Client: A lone phenylalanine stands out among the leucines at this site on the target, an SprT-like domain-containing protein from a Candidatus Aminicenantes bacterium. How does our nanobody meet it?

Target: MNQKQLERKVRYWQKKLKLDHWDISCALVGDKAIEGWGFSSVQTDYLNSHMKIKDPRFYEIPEHEKEEEFERAVIHELLHCHTAALRPRKAKGIVSDEEKCVVLLERAFYDLHKEIYE

Starting nanobody: QVQLQESGGGLVQAGGSLRLSCAASGIIFPYNLWAWYRQTPGKQRERIAIIFLGGVTMYVDSVKGRFTISRDDAKNTMYLQMNSLIPEDTAVYYCNLREFSSSGVEDFWGRGTQVTVSS

A model of the two together, with the target as the first chain:
């Protein structure tokens, strides 16, 4: 996996998630750069996001699962653009609950897309 | 609890068009998707169109290009525009809303509306 391959995947899913009007930047990062497999800093007022995706080489899972989990991580971080835009202003606790919601959304989106188109 | 009501079904000649609506009562959780399903007697209910938050849509091949799903979040309503109808589209059409909350995934279903396409 290299930076150009990540950018191609991010552009692909960005289009599928109807985020073409967002300015999305991404970086392929090493094992210690982030705790999970992905991270994003979303600026809804400016329609931009900076994503960090951990290189699949460092995923502690079987090799044959790494490509799918990499794609799920990309989708997961992109979905934060949609959920952040829909977030109620007063819901302080919703940030922690939001990750759980995004996991369920990402799972549903990936599985439905694969079932219907792949 | 959310309740869903379909409307707009009926009898139409082949080649014609219908627009189905599904209105939700109550408060909808903002992280969701809506779907249209249809069912013919003796067969399993089939999901034919999905609209995800952000307006992302998916269609099965049998309706792609002829059917258009849409949503109006201000009215808590989903629509299905059905064009170029054929007799094989005859079915009961069901509205589905799926919510994704910290409590998990929850599905809501309408009662269905009959669509009959005559040759």
């Amino acid at each position: 996996m290299n930076q150009k391959q990540l950018e191609r995947k991010v552009r692909y899913w960005q289009k599928k998630l109807k985020l073409d009007h967002w300015d999305i930047s991404c970086a392929l990062v090493g094992d210690k750069a982030i705790e999970g497999w992905g991270f994003s800093s979303v600026q809804t007022d400016y329609l931009n996001s900076h994503m960090k995706i951990k290189d699949p080489r460092f995923y502690e899972i079987p090799e044959h699962e790494k490509e799918e989990e990499f794609e799920r991580a990309v989708i997961h971080e992109l979905l934060h653009c949609h959920t952040a835009a829909l977030r109620p202003r007063k819901a302080k606790g919703i940030v922690s609950d939001e990750e759980k919601c995004v996991v369920l959304l990402e799972r549903a989106f990936y599985d439905l897309h694969k079932e219907i188109y792949e | 609890q959310v309740q869903l009501q379909e409307s707009g079904g009926g009898l139409v000649q082949a080649g014609g068009s219908l627009r189905l609506s599904c209105a939700a009562s109550g408060i909808i959780f903002p992280y969701n998707l809506w779907a249209w399903y249809r069912q013919t007697p003796g067969k399993q209910r089939e999901r034919i169109a999905i609209i995800f938050l952000g307006g992302v849509t998916m269609y099965v091949d049998s309706v792609k290009g002829r059917f258009t799903i849409s949503r109006d979040d201000a009215k808590n309503t989903m629509y299905l525009q059905m064009n170029s109808l054929i007799p094989e589209d005859t079915a009961v059409y069901y509205c589905n809303l799926r919510e994704f909350s910290s409590s998990g995934v929850e599905d809501f279903w309408g009662r269905g509306t009959q669509v009959t396409v005559s040759s």

Consultant: That is the target's F109, numbering each chain sequentially rather than by an antibody scheme. The binder's CDR2 residues F52 and M58 rest against it, within a greasy helical face that includes L104, L105 and L112. In the binder's CDR1, Y31 hydrogen-bonds to the target's T83 backbone, while framework R47 forms a salt bridge with the target's E115. All structures and binding changes here are computed, not measured.

Client: Each candidate puts substitutions into the best design so far. Should Y31I/G54P be avoided?

Consultant: Yes, predicted binding drops sharply. Isoleucine in CDR1 lacks tyrosine's hydroxyl, and loses the T83 hydrogen bond and the contact with the target's L86. Proline may strain CDR2, where G55 loses its backbone bond to the target's K18 and L53 leaves the target's L86 and L105.

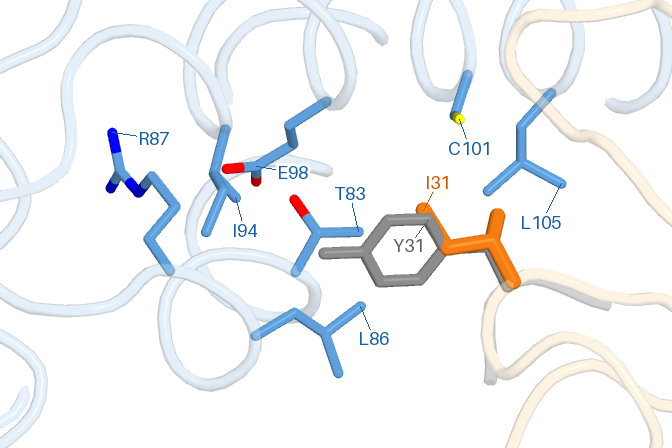
Y31I near the target's T83, L86 and L105, with the old side chain gray, the new one orange and target residues blue. Dashes in these pictures mark polar contacts in a single prediction; the text goes by what most predictions agree on, which may be fewer bonds.

Client: Does P30I/V56Y compromise recognition of the target?

Consultant: Yes, severely: the prediction finds no dependable placement. Binder V56 sits against the target's L17 and K18, where tyrosine may be too bulky. P30 only grazes L86, but its ring could help shape CDR1.

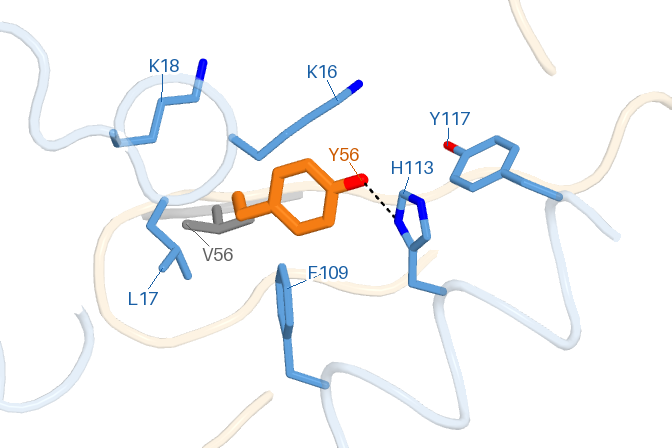
V56Y beside the target's L17, K18 and F109.

Client: Up, down or flat: how does P30M/Y31P affect binding?

Consultant: Far down in the prediction, with no reliable complex. Proline cannot reproduce Y31's hydrogen bond or its reach across the target's L86, C101 and L105. Shifting the proline along by one residue may also distort CDR1.

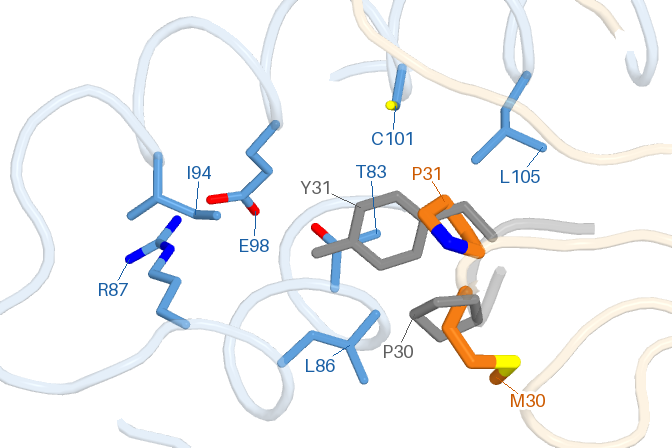
P30M/Y31P near the target's T83, L86 and C101.

Client: Should we avoid N32T/I50L?

Consultant: Yes, expected binding falls steeply, and the orientation becomes uncertain. N32 in CDR1 has no consistent target contact, while I50 in CDR2 leans on the target's L112. Leucine is similarly greasy but branches differently, so shape may matter, unless N32 is supporting its loop.

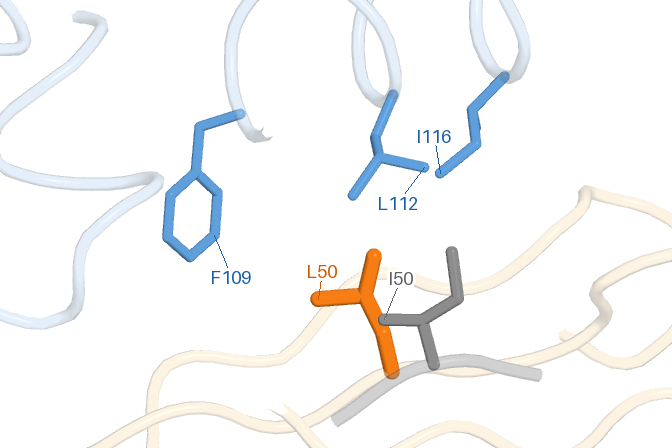
I50L facing the target's F109, L112 and I116.

Client: Is recognition compromised by T57Y/V105A?

Consultant: Yes, badly, as modelled. The new CDR2 tyrosine reaches the target's K18, but in CDR3 the small alanine hardly reaches the target's L104, which valine covers. Despite added CDR2 contacts, Y31 loses its hydrogen bond and F29 leaves the target's C101, suggesting that the binder shifts.

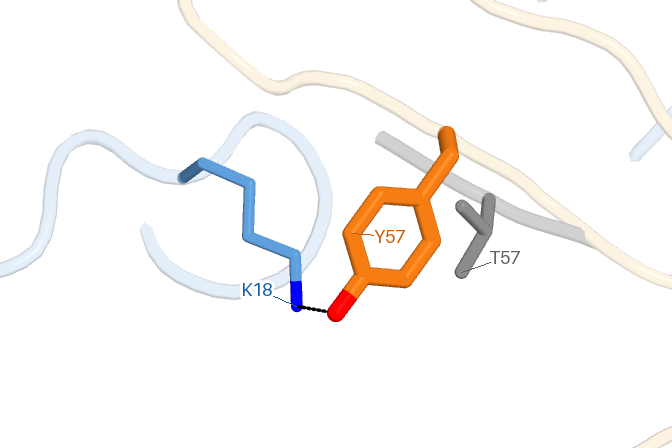
T57Y next to the target's K18.

Client: Up, down or flat for F52M/G54H?

Consultant: Steeply down, with no trustworthy fit predicted. In CDR2, F52 lays a flat ring against the target's L105 and F109, which flexible methionine may replace poorly. Histidine also adds bulk where G54 skims the target's K18 and H82.

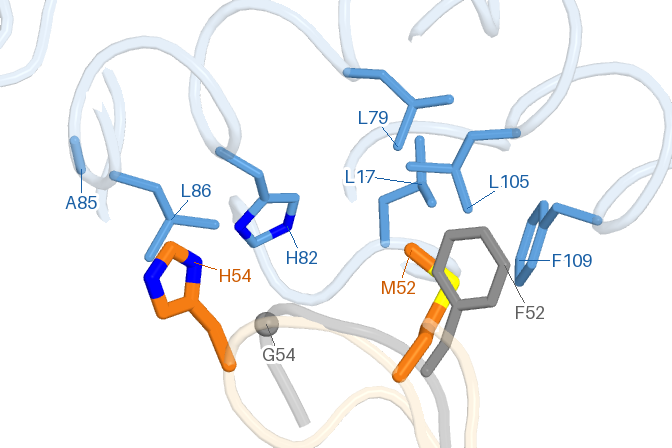
F52M/G54H near the target's H82, L105 and F109.

Client: Should L33V/G55Q be avoided?

Consultant: Yes, computed binding is much weaker. CDR1 position 33 is marginal to the interface either way. In CDR2, glutamine trades G55's backbone bond with the target's K18 for a hydrogen bond to its H82. Y31's bond goes too, as does binder M58's contact with the target's Y117, probably outweighing the gain.

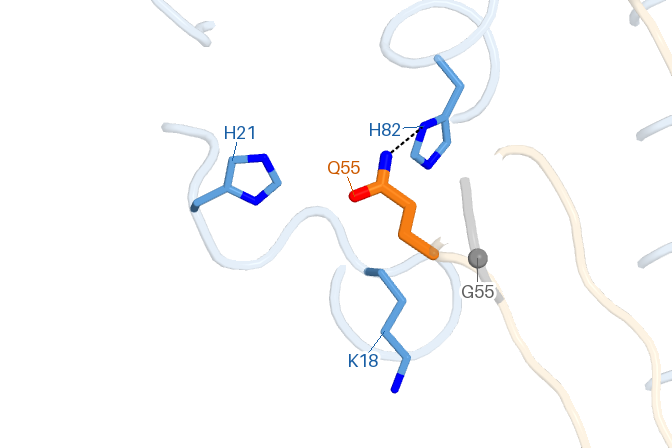
G55Q near the target's K18 and H82.

Client: Does P30F/V56Q hurt recognition?

Consultant: Yes, heavily; the modelled binder finds no settled position. Glutamine puts a polar amide where valine meets the target's L17, and CDR1 again loses its proline. These two positions change together as before, so their effects remain inseparable.

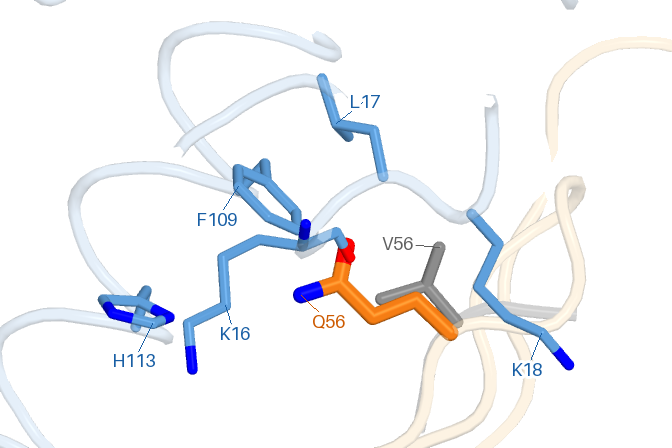
V56Q, overlaid on the earlier pose, near the target's L17 and K18.

Client: Which way does I28T/F29V move binding: up, down or flat?

Consultant: Up, by prediction, making this the best design so far. CDR1 position 28 has no steady target contact before or after, and valine gives up F29's contact with the target's C101. The contacts don't explain the gain, though smaller side chains might let the loop settle. Both substitutions carry forward.

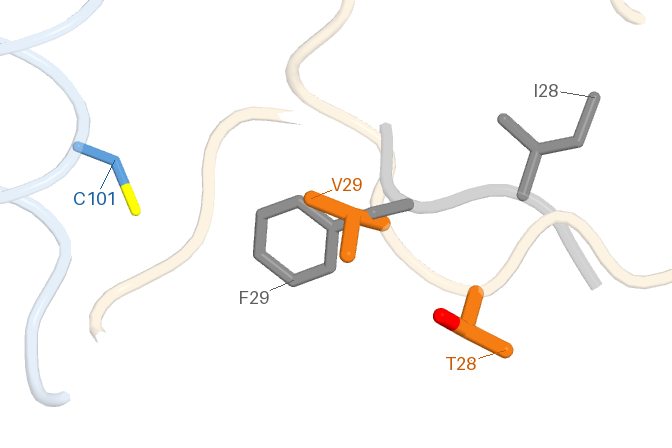
I28T/F29V with the target's C101.

Client: Should I steer clear of I50E/S101V?

Consultant: Yes, predicted binding plunges, leaving no credible arrangement. Glutamate brings a charge to where I50 meets the target's oily L112, which is probably costly. Binder S101 in CDR3 only brushes the target's C101 and L104, so valine's share is unclear.

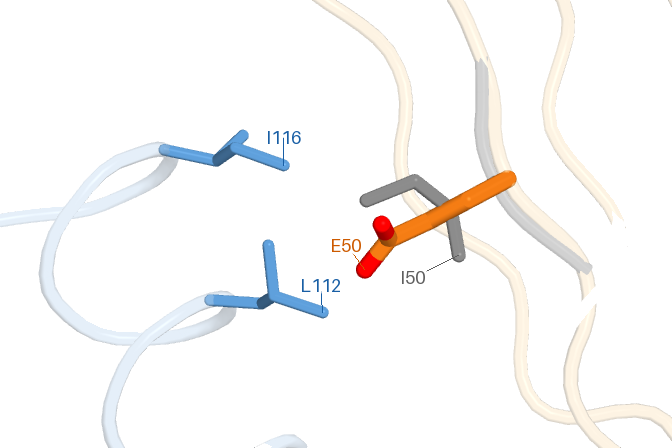
I50E, overlaid on the earlier pose, near the target's L112 and I116.

Client: Does Y59E/G104N compromise recognition?

Consultant: Yes, it is predicted to suffer greatly. In this design, CDR2's Y59 bonds through its backbone to the target's Y117; with glutamate, that bond disappears. Since glutamate has the same backbone atoms, I infer a positional shift. CDR3 position 104 just skims the target's L104 either way.

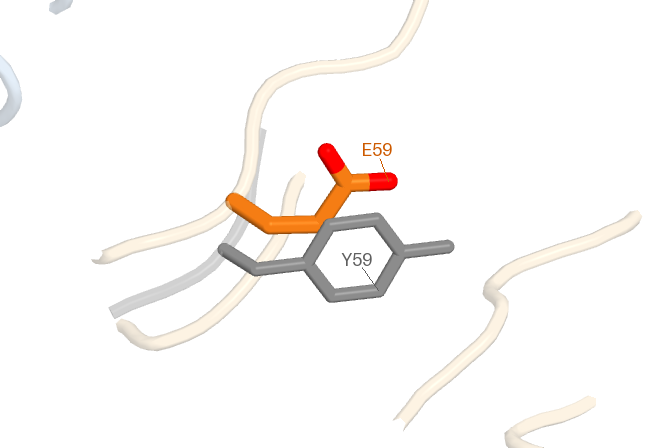
Y59E, with no target residue close enough to draw.

Client: Up, down or flat with V56N/V105W?

Consultant: Far down, and the computed placement is unreliable. Both binder valines meet target leucines: V56 in CDR2 touches L17, and V105 in CDR3 touches L104. Asparagine may be too polar for the first, and tryptophan too large for the second.

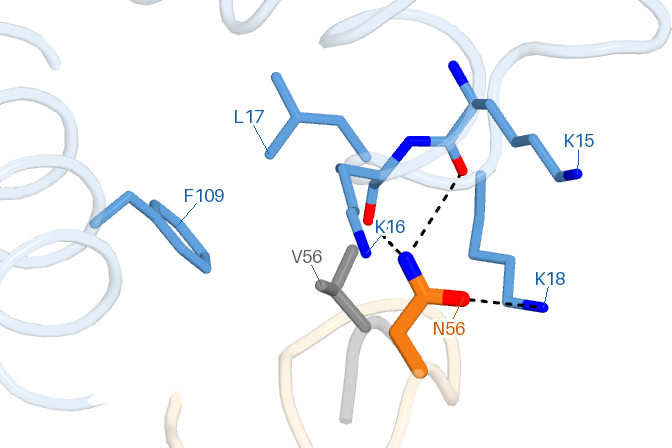
V56N beside the target's L17, K18 and F109.

Client: Is Y59T/F100W one to avoid?

Consultant: Yes, expected binding drops drastically, with no convincing complex. CDR3's F100 nestles against the target's L104, L105 and A108, where a double ring may not fit. Replacing Y59 could also disturb its backbone bond to the target's Y117.

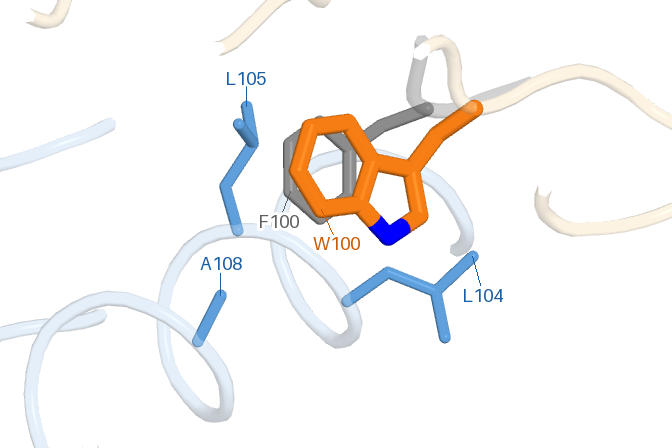
F100W, overlaid on the earlier pose, near the target's L104, L105 and A108.

Client: Does recognition suffer with G54T/G104E?

Consultant: Yes, modelled recognition is much poorer. Threonine gains contact with the target's H82, but neighboring binder L53 loses it, and F52 leaves the target's L79. Glutamate in CDR3 adds no firm contact. Glycine allows backbone angles that other residues resist, so either loop may need it.

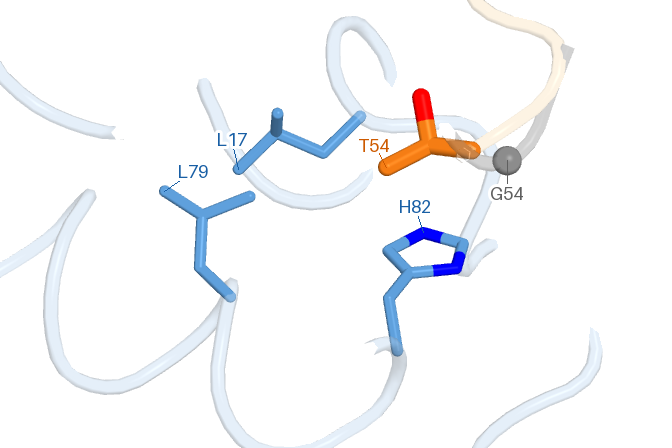
G54T near the target's L17, L79 and H82.

Client: And I50V/G104M: up, down or flat?

Consultant: Sharply down in the prediction, without a dependable orientation. Valine is a carbon smaller than I50 and may fall short of the target's L112. Yet CDR3 again loses G104, whose target contact is minimal, and that could be responsible instead.

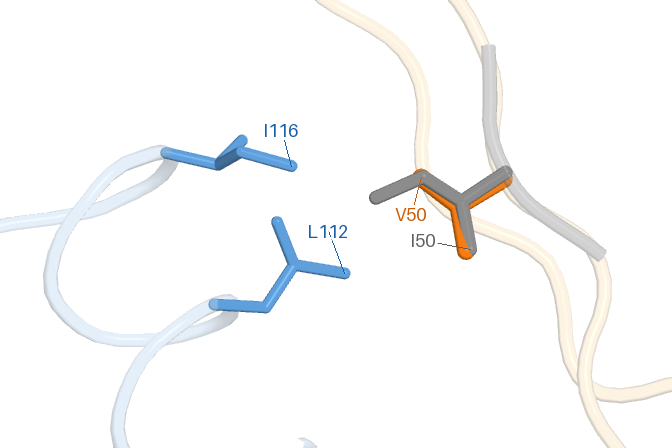
I50V facing the target's L112 and I116.

Client: Should F52W/L53M be avoided?

Consultant: No, it boosts predicted binding and becomes the best design so far. Tryptophan keeps the target's L105 and F109, gives up L79, and adds A108 and L112. Methionine preserves leucine's contacts with the target's H82, L86 and L105, while binder V56 gains F109. Broader coverage of the greasy helix plausibly helps, though neither CDR2 substitution is tested alone. Both carry forward.

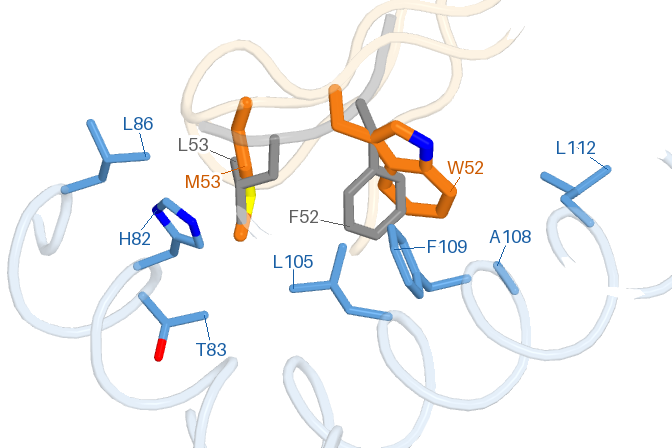
F52W/L53M against the target's H82, L105, F109 and L112.

Client: Does Y31H/S102L compromise recognition?

Consultant: Yes, severely, with no secure placement predicted. By now, CDR3's S102 hydrogen-bonds to the target's I94, S96, D97 and K100. Leucine lacks the hydroxyl that reaches the S96 and D97 backbone. Histidine, shorter and more polar than Y31, may also miss the T83 bond.

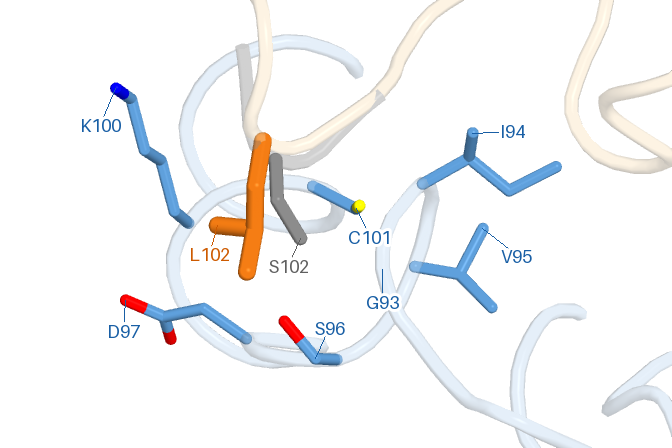
S102L, overlaid on the earlier pose, near the target's I94, S96, D97 and K100.

Client: Which design is best overall?

Consultant: The one carrying I28T/F29V/F52W/L53M. It is predicted to bind far better than the start, with a confidently modelled interface.

Final nanobody: QVQLQESGGGLVQAGGSLRLSCAASGITVPYNLWAWYRQTPGKQRERIAIIWMGGVTMYVDSVKGRFTISRDDAKNTMYLQMNSLIPEDTAVYYCNLREFSSSGVEDFWGRGTQVTVSS

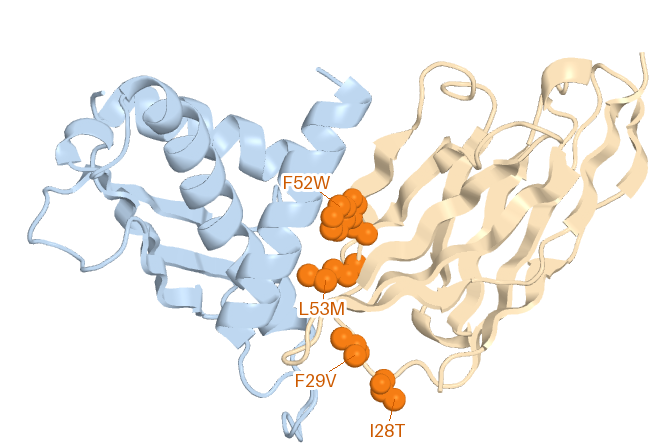
The final complex, with the target pale blue, the binder pale orange and side chains differing from the start as orange spheres.

Client: So what does this target want from a binder?

Consultant: The predictions favor hydrophobic coverage of its helix from L104 to I116. On the binder, that means a broad aromatic at 52, phenylalanine at 100, flexible methionines at 53 and 58, and branched aliphatic side chains at I50, V56 and V105. Polar anchors surround them: Y31 to the target's T83 backbone, S102 to the loop around its S96, R47 to its E115, and Y59's backbone to its Y117. Binder positions 28 and 29 do well with smaller side chains.

The predictions disfavor candidates that put polar or charged groups against the target's leucines, resize I50, V56 or V105, or remove the hydroxyl at Y31 or S102. They also favor keeping the binder's P30 and its glycines at 54, 55 and 104. Every candidate pairs two substitutions, so these preferences for individual positions remain inferences.